Minibinder design against an Actinomycetes DJ-1/PfpI domain-containing protein

Target sequence: MSLTGRTIAVLAGEGYQELELWYPVLRAREAGADVAVVTSAPSGVDSHLGYPLIPVGQDTEPSRFDAVVVAGTVTGVPALSDAQTALLRAAEADAKPIYTIGTAGEIAAAGARRFASADALPELMRALVSDLSQ

Starting binder sequence: SEEEEIEALVEFAEGMSKEEAEQYLQGLIKIPRKKFKKIFEGILEELLEGEDREFRSIDRYLEKLMKINKLERILEKVKKKLEKRFKKRKR

Predicted starting complex, target first:
């Protein structure tokens, strides 16, 4: 229903699947969340369509996020940076929801909910809203 | 169904040479990629102008993007199947 007051981290690597990143970002913002996109490279990453994503200086301190979403790539398992890995491990330690899409499902993350492809993105968002409304 | 669409395209392209089929599919894959970029640029323009306040607008754009992404995935599967079939033809 609403994500007002919630903070979501969406992780992206080089070659990220464009829709697997932007669908959660746009839907979460639409629902009222503060969304931080955390790229594997500080200078930014390109999507599988060649569209650049350059991060702005955002607070990526792991404790600020209520949930973590990991976008996949079209070529394989995303190679997470140390900062992205720290976000995942903090979410695991705090029993916060983790959602993976596509190739990101191969990343080891205890308790993660895995969604096979972009076709499942509406279901992922329904699960995220439900999980954070409890 | 998606599998029926994949097989129909594979059957059609099998009638071509390997080089013709590769060029044909490269052209087809570029279409959904161009459409995705165009629609997504429209979303960004509305966000920058503050005109995305109506959630129904975002729904329509995201639905279009999901359909285009599905077409891209289908064409990549056709490409992979054709590559396998052309390898078998050499034998």
């Amino acid at each position: 229903m609403s994500l007002t007051g919630r903070t979501i981290a969406v992780l992206a690597g080089e070659g990220y699947q464009e829709l697997e990143l932007w669908y959660p970002v746009l839907r979460a913002r639409e629902a009222g969340a503060d969304v931080a996109v955390v790229t594997s490279a500080p200078s930014g990453v390109d999507s599988h369509l060649g569209y650049p994503l350059i991060p702005v200086g955002q607070d990526t301190e792991p404790s600020r996020f209520d949930a973590v979403v990991v976008a996949g790539t079209v070529t394989g398992v995303p190679a997470l940076s140390d900062a992205q890995t720290a976000l995942l491990r903090a979410a695991e330690a705090d029993a916060k929801p983790i959602y993976t899409i596509g190739t990101a499902g191969e990343i080891a993350a205890a308790g993660a909910r895995r969604f096979a492809s972009a076709d499942a993105l509406p279901e992922l968002m329904r699960a995220l809203v439900s999980d954070l409304s409890q | 169904s998606e599998e029926e669409e994949i097989e129909a395209l594979v059957e059609f392209a099998e009638g071509m040479s390997k080089e013709e089929a590769e060029q044909y599919l490269q052209g087809l894959i570029k279409i959904p990629r161009k459409k995705f970029k165009k629609i997504f640029e429209g979303i960004l323009e509305e966000l920058l102008e503050g005109e995305d306040r109506e959630f129904r607008s975002i729904d329509r754009y995201l639905e279009k993007l999901m359909k285009i992404n599905k077409l891209e995935r289908i064409l990549e599967k056709v490409k992979k199947k054709l590559e396998k079939r052309f390898k078998k033809r050499k034998r």

The target was a DJ-1/PfpI domain-containing protein from Actinomycetes, possibly a single domain of it. The site centred on a helical stretch presenting L19, W22, Y23 and L26, with polar Q17 and charged E18, R27 and E30 around them. Target H48, L49 and Y51 formed a neighbouring patch, and A118, D119 and P122 another. The 91-residue minibinder faced this surface mainly with its second and third helices.

All structures and binding outcomes described here were predicted by computation, and none was measured. Each variant was made from, and compared with, the parent, meaning the best design up to that point. Swaps always name binder residues.

Variant 1. L47→A + F55→H + I58→R + N69→Q ranked lower than the starting design. In the parent, loop residue F55 and helix 3 residue I58 lay against target E30, L47 grazed target L26, and N69 hydrogen-bonded to target Q17 while touching L19. The variant could not be placed reliably on the target. Reducing hydrophobic surface at three positions may have been responsible, but no swap was isolated.

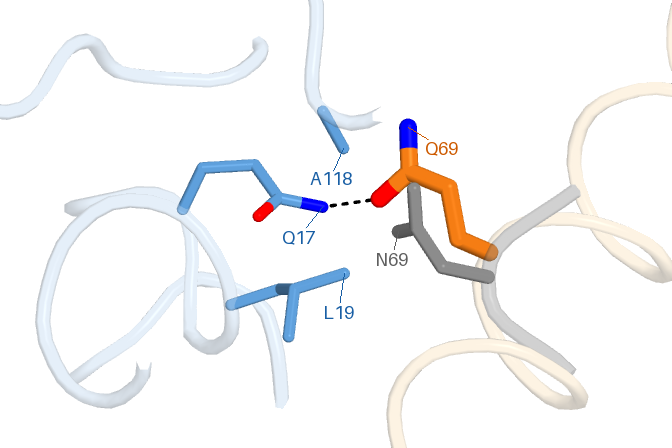
Binder swap N69→Q, with the old side chain in gray, the new one in orange, and target Q17, L19 and A118 in blue. The close-ups each come from a single predicted structure, whose polar contacts are dashed; the text follows the consensus of the predictions, so the two can differ.

Variant 2. K37→L + L47→F + F55→L + D59→S also ranked lower. D59 on binder helix 3 had formed a salt bridge with target R27, although it sat near the like charge of target E30. Serine would remove both the attraction and the repulsion. The other swaps altered binder residues with little or no contact, except F55, and the variant's position was too uncertain to separate their effects.

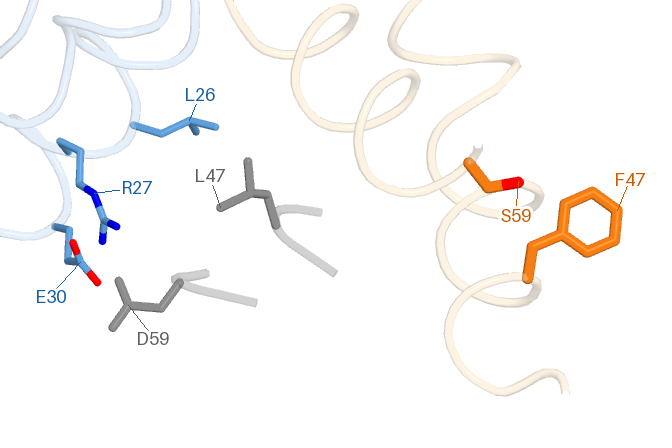
L47→F and D59→S near target L26, R27 and E30, with the variant overlaid on the parent's pose.

Variant 3. With L62→F + L65→V + E72→A, the design ranked below the parent. All three positions lay on helix 3, where L62 had rested on target Y23 and R27, L65 had met target L19, and E72 had hydrogen-bonded to target H48. No dependable arrangement emerged. Valine's shorter reach and alanine's lack of a hydrogen-bonding side chain were both plausible costs.

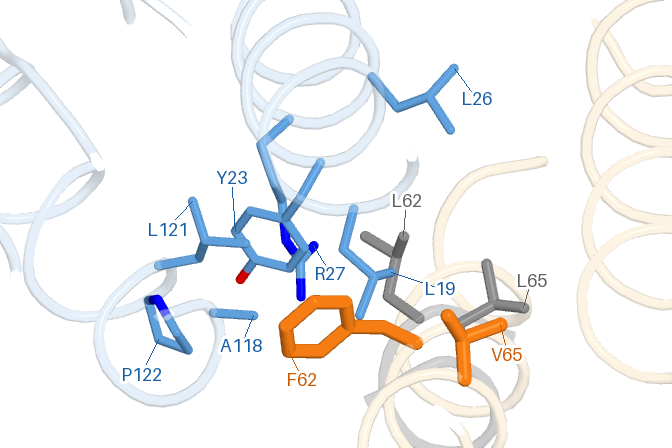
L62→F and L65→V beside target L19, Y23, L26, R27 and P122.

Variant 4. F40→K + L62→V + L65→T + E72→A ranked lower. Binder F40, on helix 2, had nestled against the aromatic rings of target W22 and Y51. Lysine put a charge in place of that ring, while valine and threonine shortened the hydrophobic face of helix 3. These changes probably suited the nonpolar centre of the site poorly, though there was no trustworthy model of the complex to confirm it.

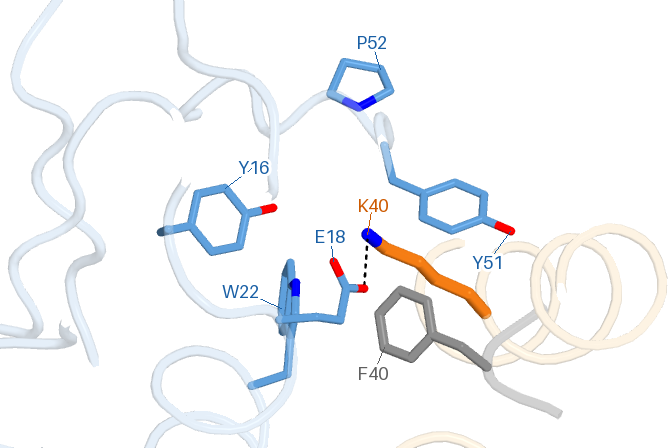
F40→K among target Y16, E18, W22, Y51 and P52.

Variant 5. The combination F36→R + L44→I + E72→M ranked lower as well. Binder F36 had contacted target E18 and L49, whereas binder L44 had no persistent partner. Arginine could in principle pair with target E18, but it would be a poorer match for L49, and methionine would probably give up the hydrogen bond to target H48. The new contacts could not be established.

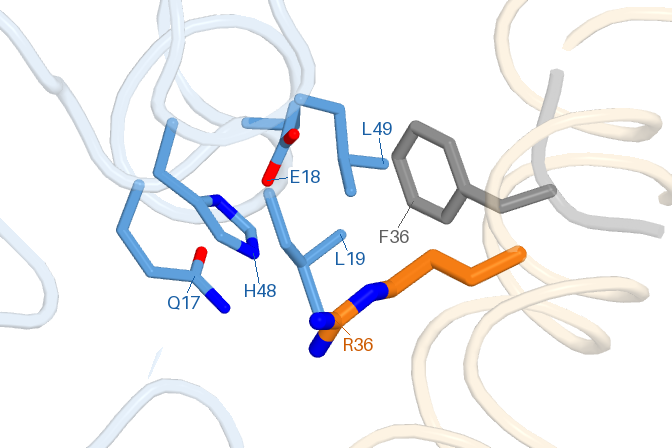
F36→R with target Q17, E18, L19, H48 and L49.

Variant 6. F36→Y + R56→S + S57→G + N69→Y ranked higher and became the parent. Binder Y36 kept the ring's contacts with target E18 and L49 and added a hydrogen bond to E18. Binder Y69 gave up the asparagine's bond to target Q17, but spread across target L19, A118 and D119 and hydrogen-bonded to D119. Positions 56 and 57 made no consistent target contact before or after. The tyrosines, each offering a broad ring and a hydroxyl, were the likeliest explanation, although neither was tested alone.

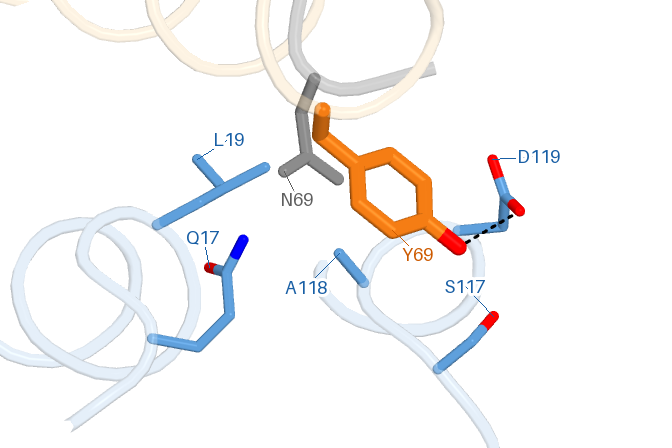
N69→Y next to target Q17, L19, S117, A118 and D119.

Variant 7. The single swap M66→L ranked lower than the new parent. M66 on binder helix 3 had lain against target L19, and with leucine there the binder no longer had a well-defined placement. Both side chains are hydrophobic, so the result suggested that shape mattered: flexible, unbranched methionine may have fitted where branched leucine could not.

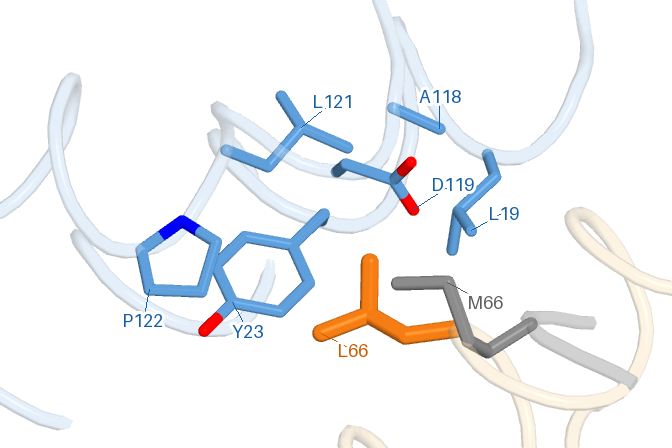
M66→L shown with target L19, Y23, A118, D119, L121 and P122.

Variant 8. K37→D + E51→N + K70→E + E72→D ranked below the parent. Binder K37 had leaned on target Y51 and binder E72 had bonded to target H48, while the other two positions had no regular contact. The variant's pose was unresolved. Turning two lysines into acids made the binder more negative, which may have been unfavorable at a site containing target E18, E30 and D119.

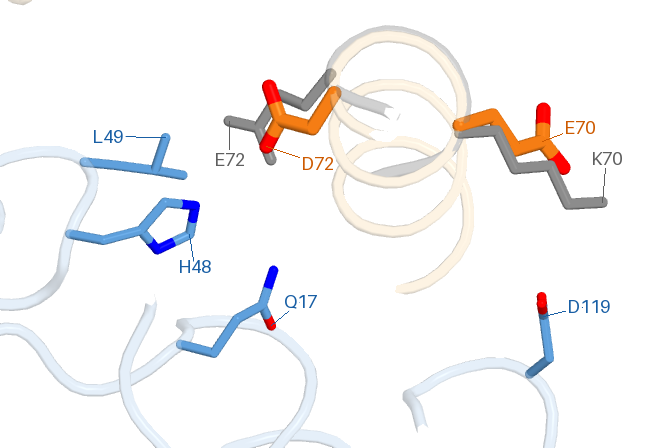
E72→D and K70→E with target Q17, H48, L49 and D119.

Variant 9. Y36→S + K37→W + I58→V + D59→L ranked far lower. The swaps struck both contact helices, removing the ring that met target E18 and L49 and the carboxylate that paired with target R27. They also changed the binder's partners for target Y51 and L26. No reliable complex was predicted, and the size of the drop may have reflected several losses at once.

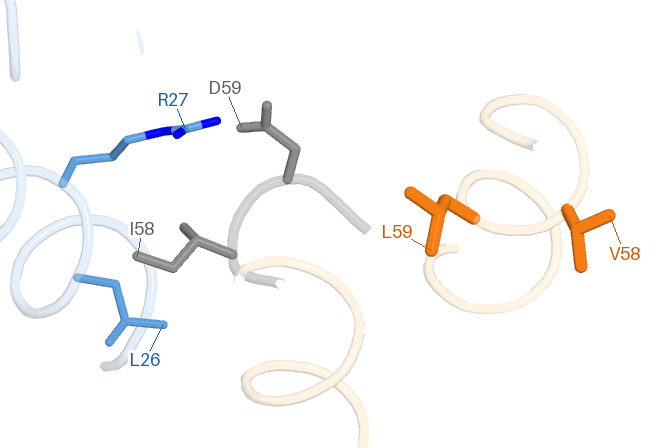
I58→V and D59→L beside target L26 and R27, with the variant superimposed on the parent's pose.

Variant 10. R33→Q + K37→R + D59→Q + E72→D likewise ranked far below the parent. Binder R33 and K37 had engaged the target's L49 and Y51 patch, and binder E72 had reached target H48. All four replacements were polar, yet the binder could not be positioned with confidence. Neutral glutamine at 59 could not preserve the salt bridge to target R27, which was one possible cause.

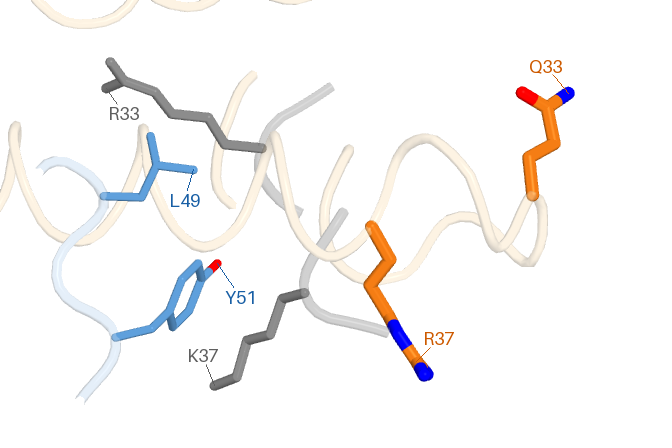
R33→Q and K37→R near target L49 and Y51, with the variant laid over the parent's pose.

Variant 11. For Y36→F + M66→K + Y69→D, the ranking was much lower. Phenylalanine lacked the hydroxyl suited to bonding with target E18. The other swaps put charges at two positions that had covered target L19, and aspartate at 69 could also have been repelled by target D119. These explanations rested on the parent's contacts, since the variant's were indeterminate.

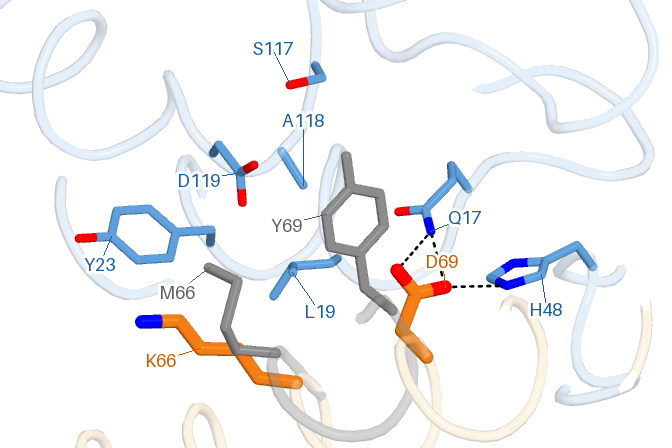
Y69→D and M66→K with target Q17, L19, Y23, A118 and D119.

Variant 12. Y61→M + L65→F + Y69→N + R73→K ranked far lower. Along helix 3 of the parent, Y61 had touched target W22 and L26, L65 had touched target E18 and L19, and both Y69 and R73 had engaged target D119, the arginine through a salt bridge. The variant gave no credible pose. Losing two tyrosine rings while adding bulk at 65 may have spoiled the fit of this helix.

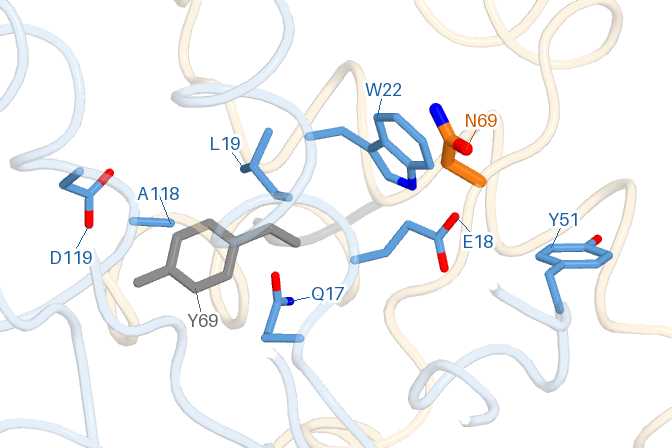
Y69→N with target Q17, E18, L19, A118 and D119, the variant being overlaid on the parent's pose.

Variant 13. R33→L alone ranked higher and was carried forward. On binder helix 2, leucine did what arginine had done, resting on target L49 and keeping a backbone hydrogen bond with target Y51. The contacts therefore did not explain the gain. A reasonable inference was that a compact nonpolar side chain made a better neighbour for the target's leucine than a long charged one.

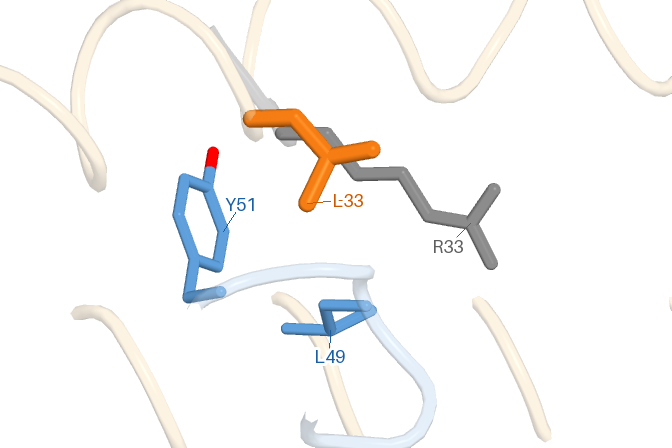
R33→L beside target L49 and Y51.

Variant 14. I29→K ranked lower than the updated parent. Neither side chain at this helix 2 position held a steady contact with the target, but interactions disappeared farther along the helix. Binder L33 lost its backbone hydrogen bond with target Y51, binder Y36 stopped packing against target E18, and binder K37 left target Y51. Lysine apparently acted indirectly, perhaps by altering how the helix sat.

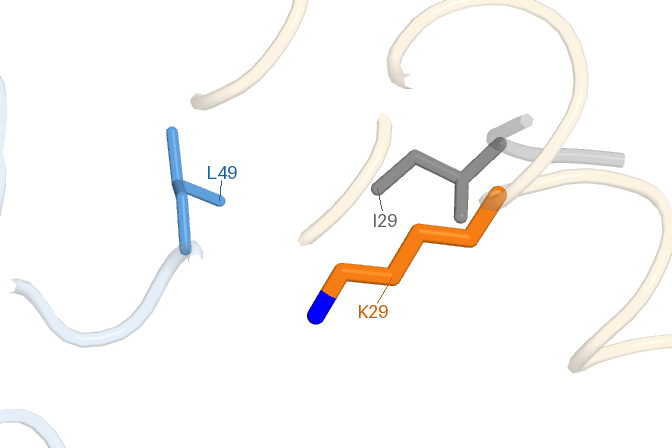
I29→K shown with target L49.

Variant 15. On its own, L62→W ranked far lower. Leucine had contacted target Y23, L26 and R27, whereas tryptophan kept only Y23 of these and reached target P122, and the binder shifted. Binder Y36 gained a hydrogen bond to target Q17, and binder K37 gained contact with target L49 and a backbone bond with Y51. However, target Y51 lost its backbone bond with binder L33 and its contact with binder Y36. The large ring seemed to force a less favorable fit in this parent, even though binder D59 moved clear of target E30.

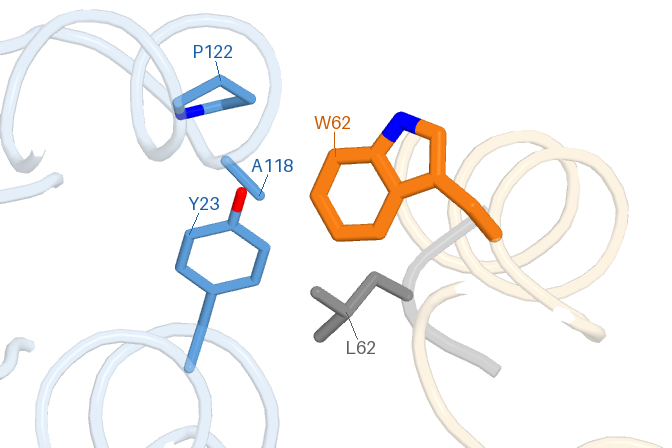
L62→W near target Y23, A118 and P122, with the old binder superimposed on the new pose.

Variant 16. L44→A + L62→W + E72→D ranked far higher, and all three swaps passed into the parent. The binder shifted again, but now W62 lay against target L19 and D119 as well as Y23 and P122. Binder D72 kept the hydrogen bond to target H48, added one to Q17 and touched L49, while binder A44 only brushed target L26. Binder I29 and P32 settled onto target L49, and binder L33 traded its backbone bond with target Y51 for packing. Binder Y36 lost its bond to target E18 and its contact with Y51. Since tryptophan alone had ranked far lower, one or both companion swaps made the difference. Alanine may have made room for the helices to resettle, or the shorter acid may have suited the new position.

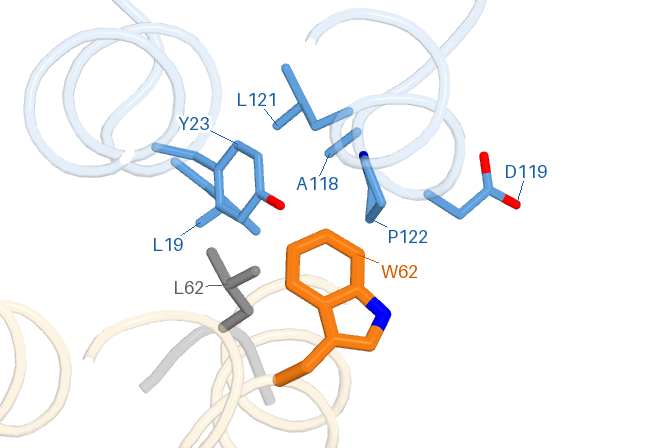
L62→W among target L19, Y23, A118, D119, L121 and P122, with the old binder overlaid on the new pose.

Variant 17. I29→K + I39→V + D52→K ranked far below that parent. Lysine at 29 still touched target L49, as isoleucine had, and binder positions 39 and 52 remained without stable target contacts. The one interaction lost was between binder E76 and target V74, which hardly accounted for so large a fall. The result agreed with variant 14 in disfavoring lysine at 29, although the other swaps may have contributed.

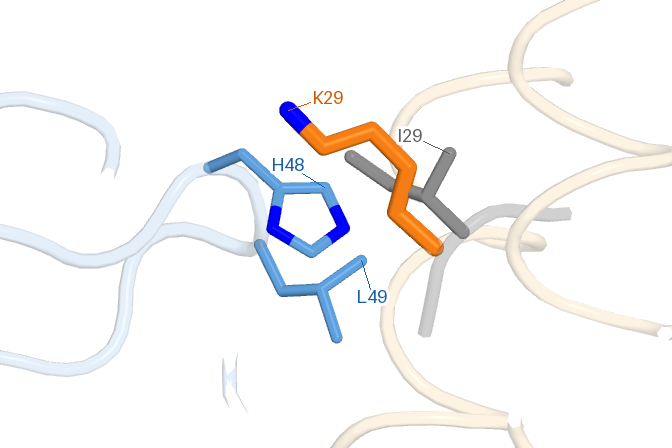
I29→K beside target H48 and L49.

Variant 18. F40→L + G57→M + I58→V + E76→R ranked much lower. In the parent, F40 had spanned target E18, L19, W22 and L26, and I58 had covered target Y23, L26 and R27. Binder G57 and I58 had also made backbone hydrogen bonds to target E30, and binder E76 had met target V74. The variant's placement was uncertain. Smaller side chains at 40 and 58 may have left gaps, and methionine may have crowded the start of helix 3.

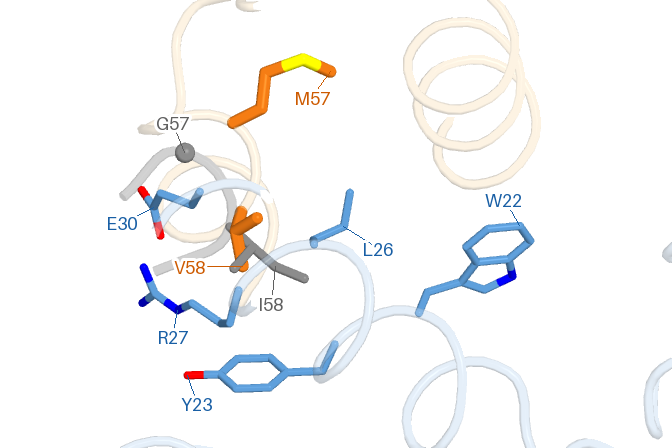
I58→V and G57→M with target W22, Y23, L26, R27 and E30.

The best design overall was variant 16, which ranked far higher than the start and had a confidently predicted interface. It carried R33→L + F36→Y + L44→A + R56→S + S57→G + L62→W + N69→Y + E72→D.

Final binder sequence: SEEEEIEALVEFAEGMSKEEAEQYLQGLIKIPLKKYKKIFEGIAEELLEGEDREFSGIDRYWEKLMKIYKLDRILEKVKKKLEKRFKKRKR

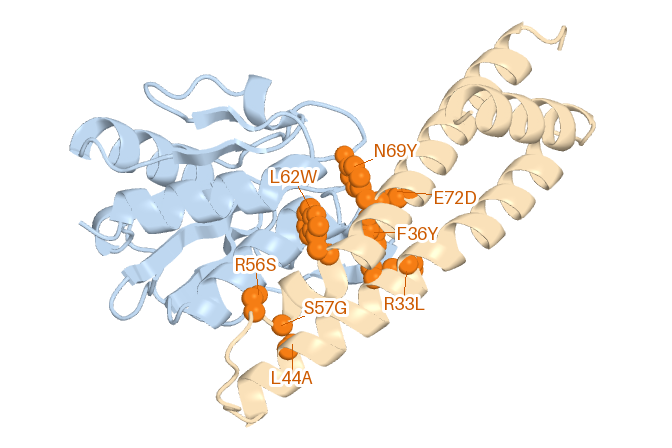
The whole final complex, with the target in pale blue, the binder in pale orange, and side chains that differ from the start as orange spheres.

For this target, the predictions favored a broad aromatic and aliphatic face over L19, W22, Y23 and L26. Binder F40, I58, L65 and Y69 supplied much of it, and W62 extended it to target P122, though tryptophan was favored only alongside A44 + D72. At the target's L49 and Y51 patch, the preferred design used nonpolar I29, P32 and L33 together with the ring of Y36, while binder K37 lay against target Y51.

Around that face, the predictions favored matched polar groups. Binder D59 paired with target R27 and hydrogen-bonded to Y23, binder D72 bonded to target Q17 and H48, and binder Y36 and E41 bonded to target Q17 and Y51, respectively. The backbone at binder G57 and I58 met target E30. Most of these roles came from the modelled interface and were not tested by single swaps.

The clearest things to avoid, on the computed evidence, were lysine at binder position 29, arginine in place of leucine at 33, leucine in place of methionine at 66, and tryptophan at 62 without its companions. Variants that replaced binder F40, I58, D59, L65 or Y69, or removed the ring at 36, also ranked lower, though always with other swaps present, so the predictions favored keeping those side chains without showing how much each contributed.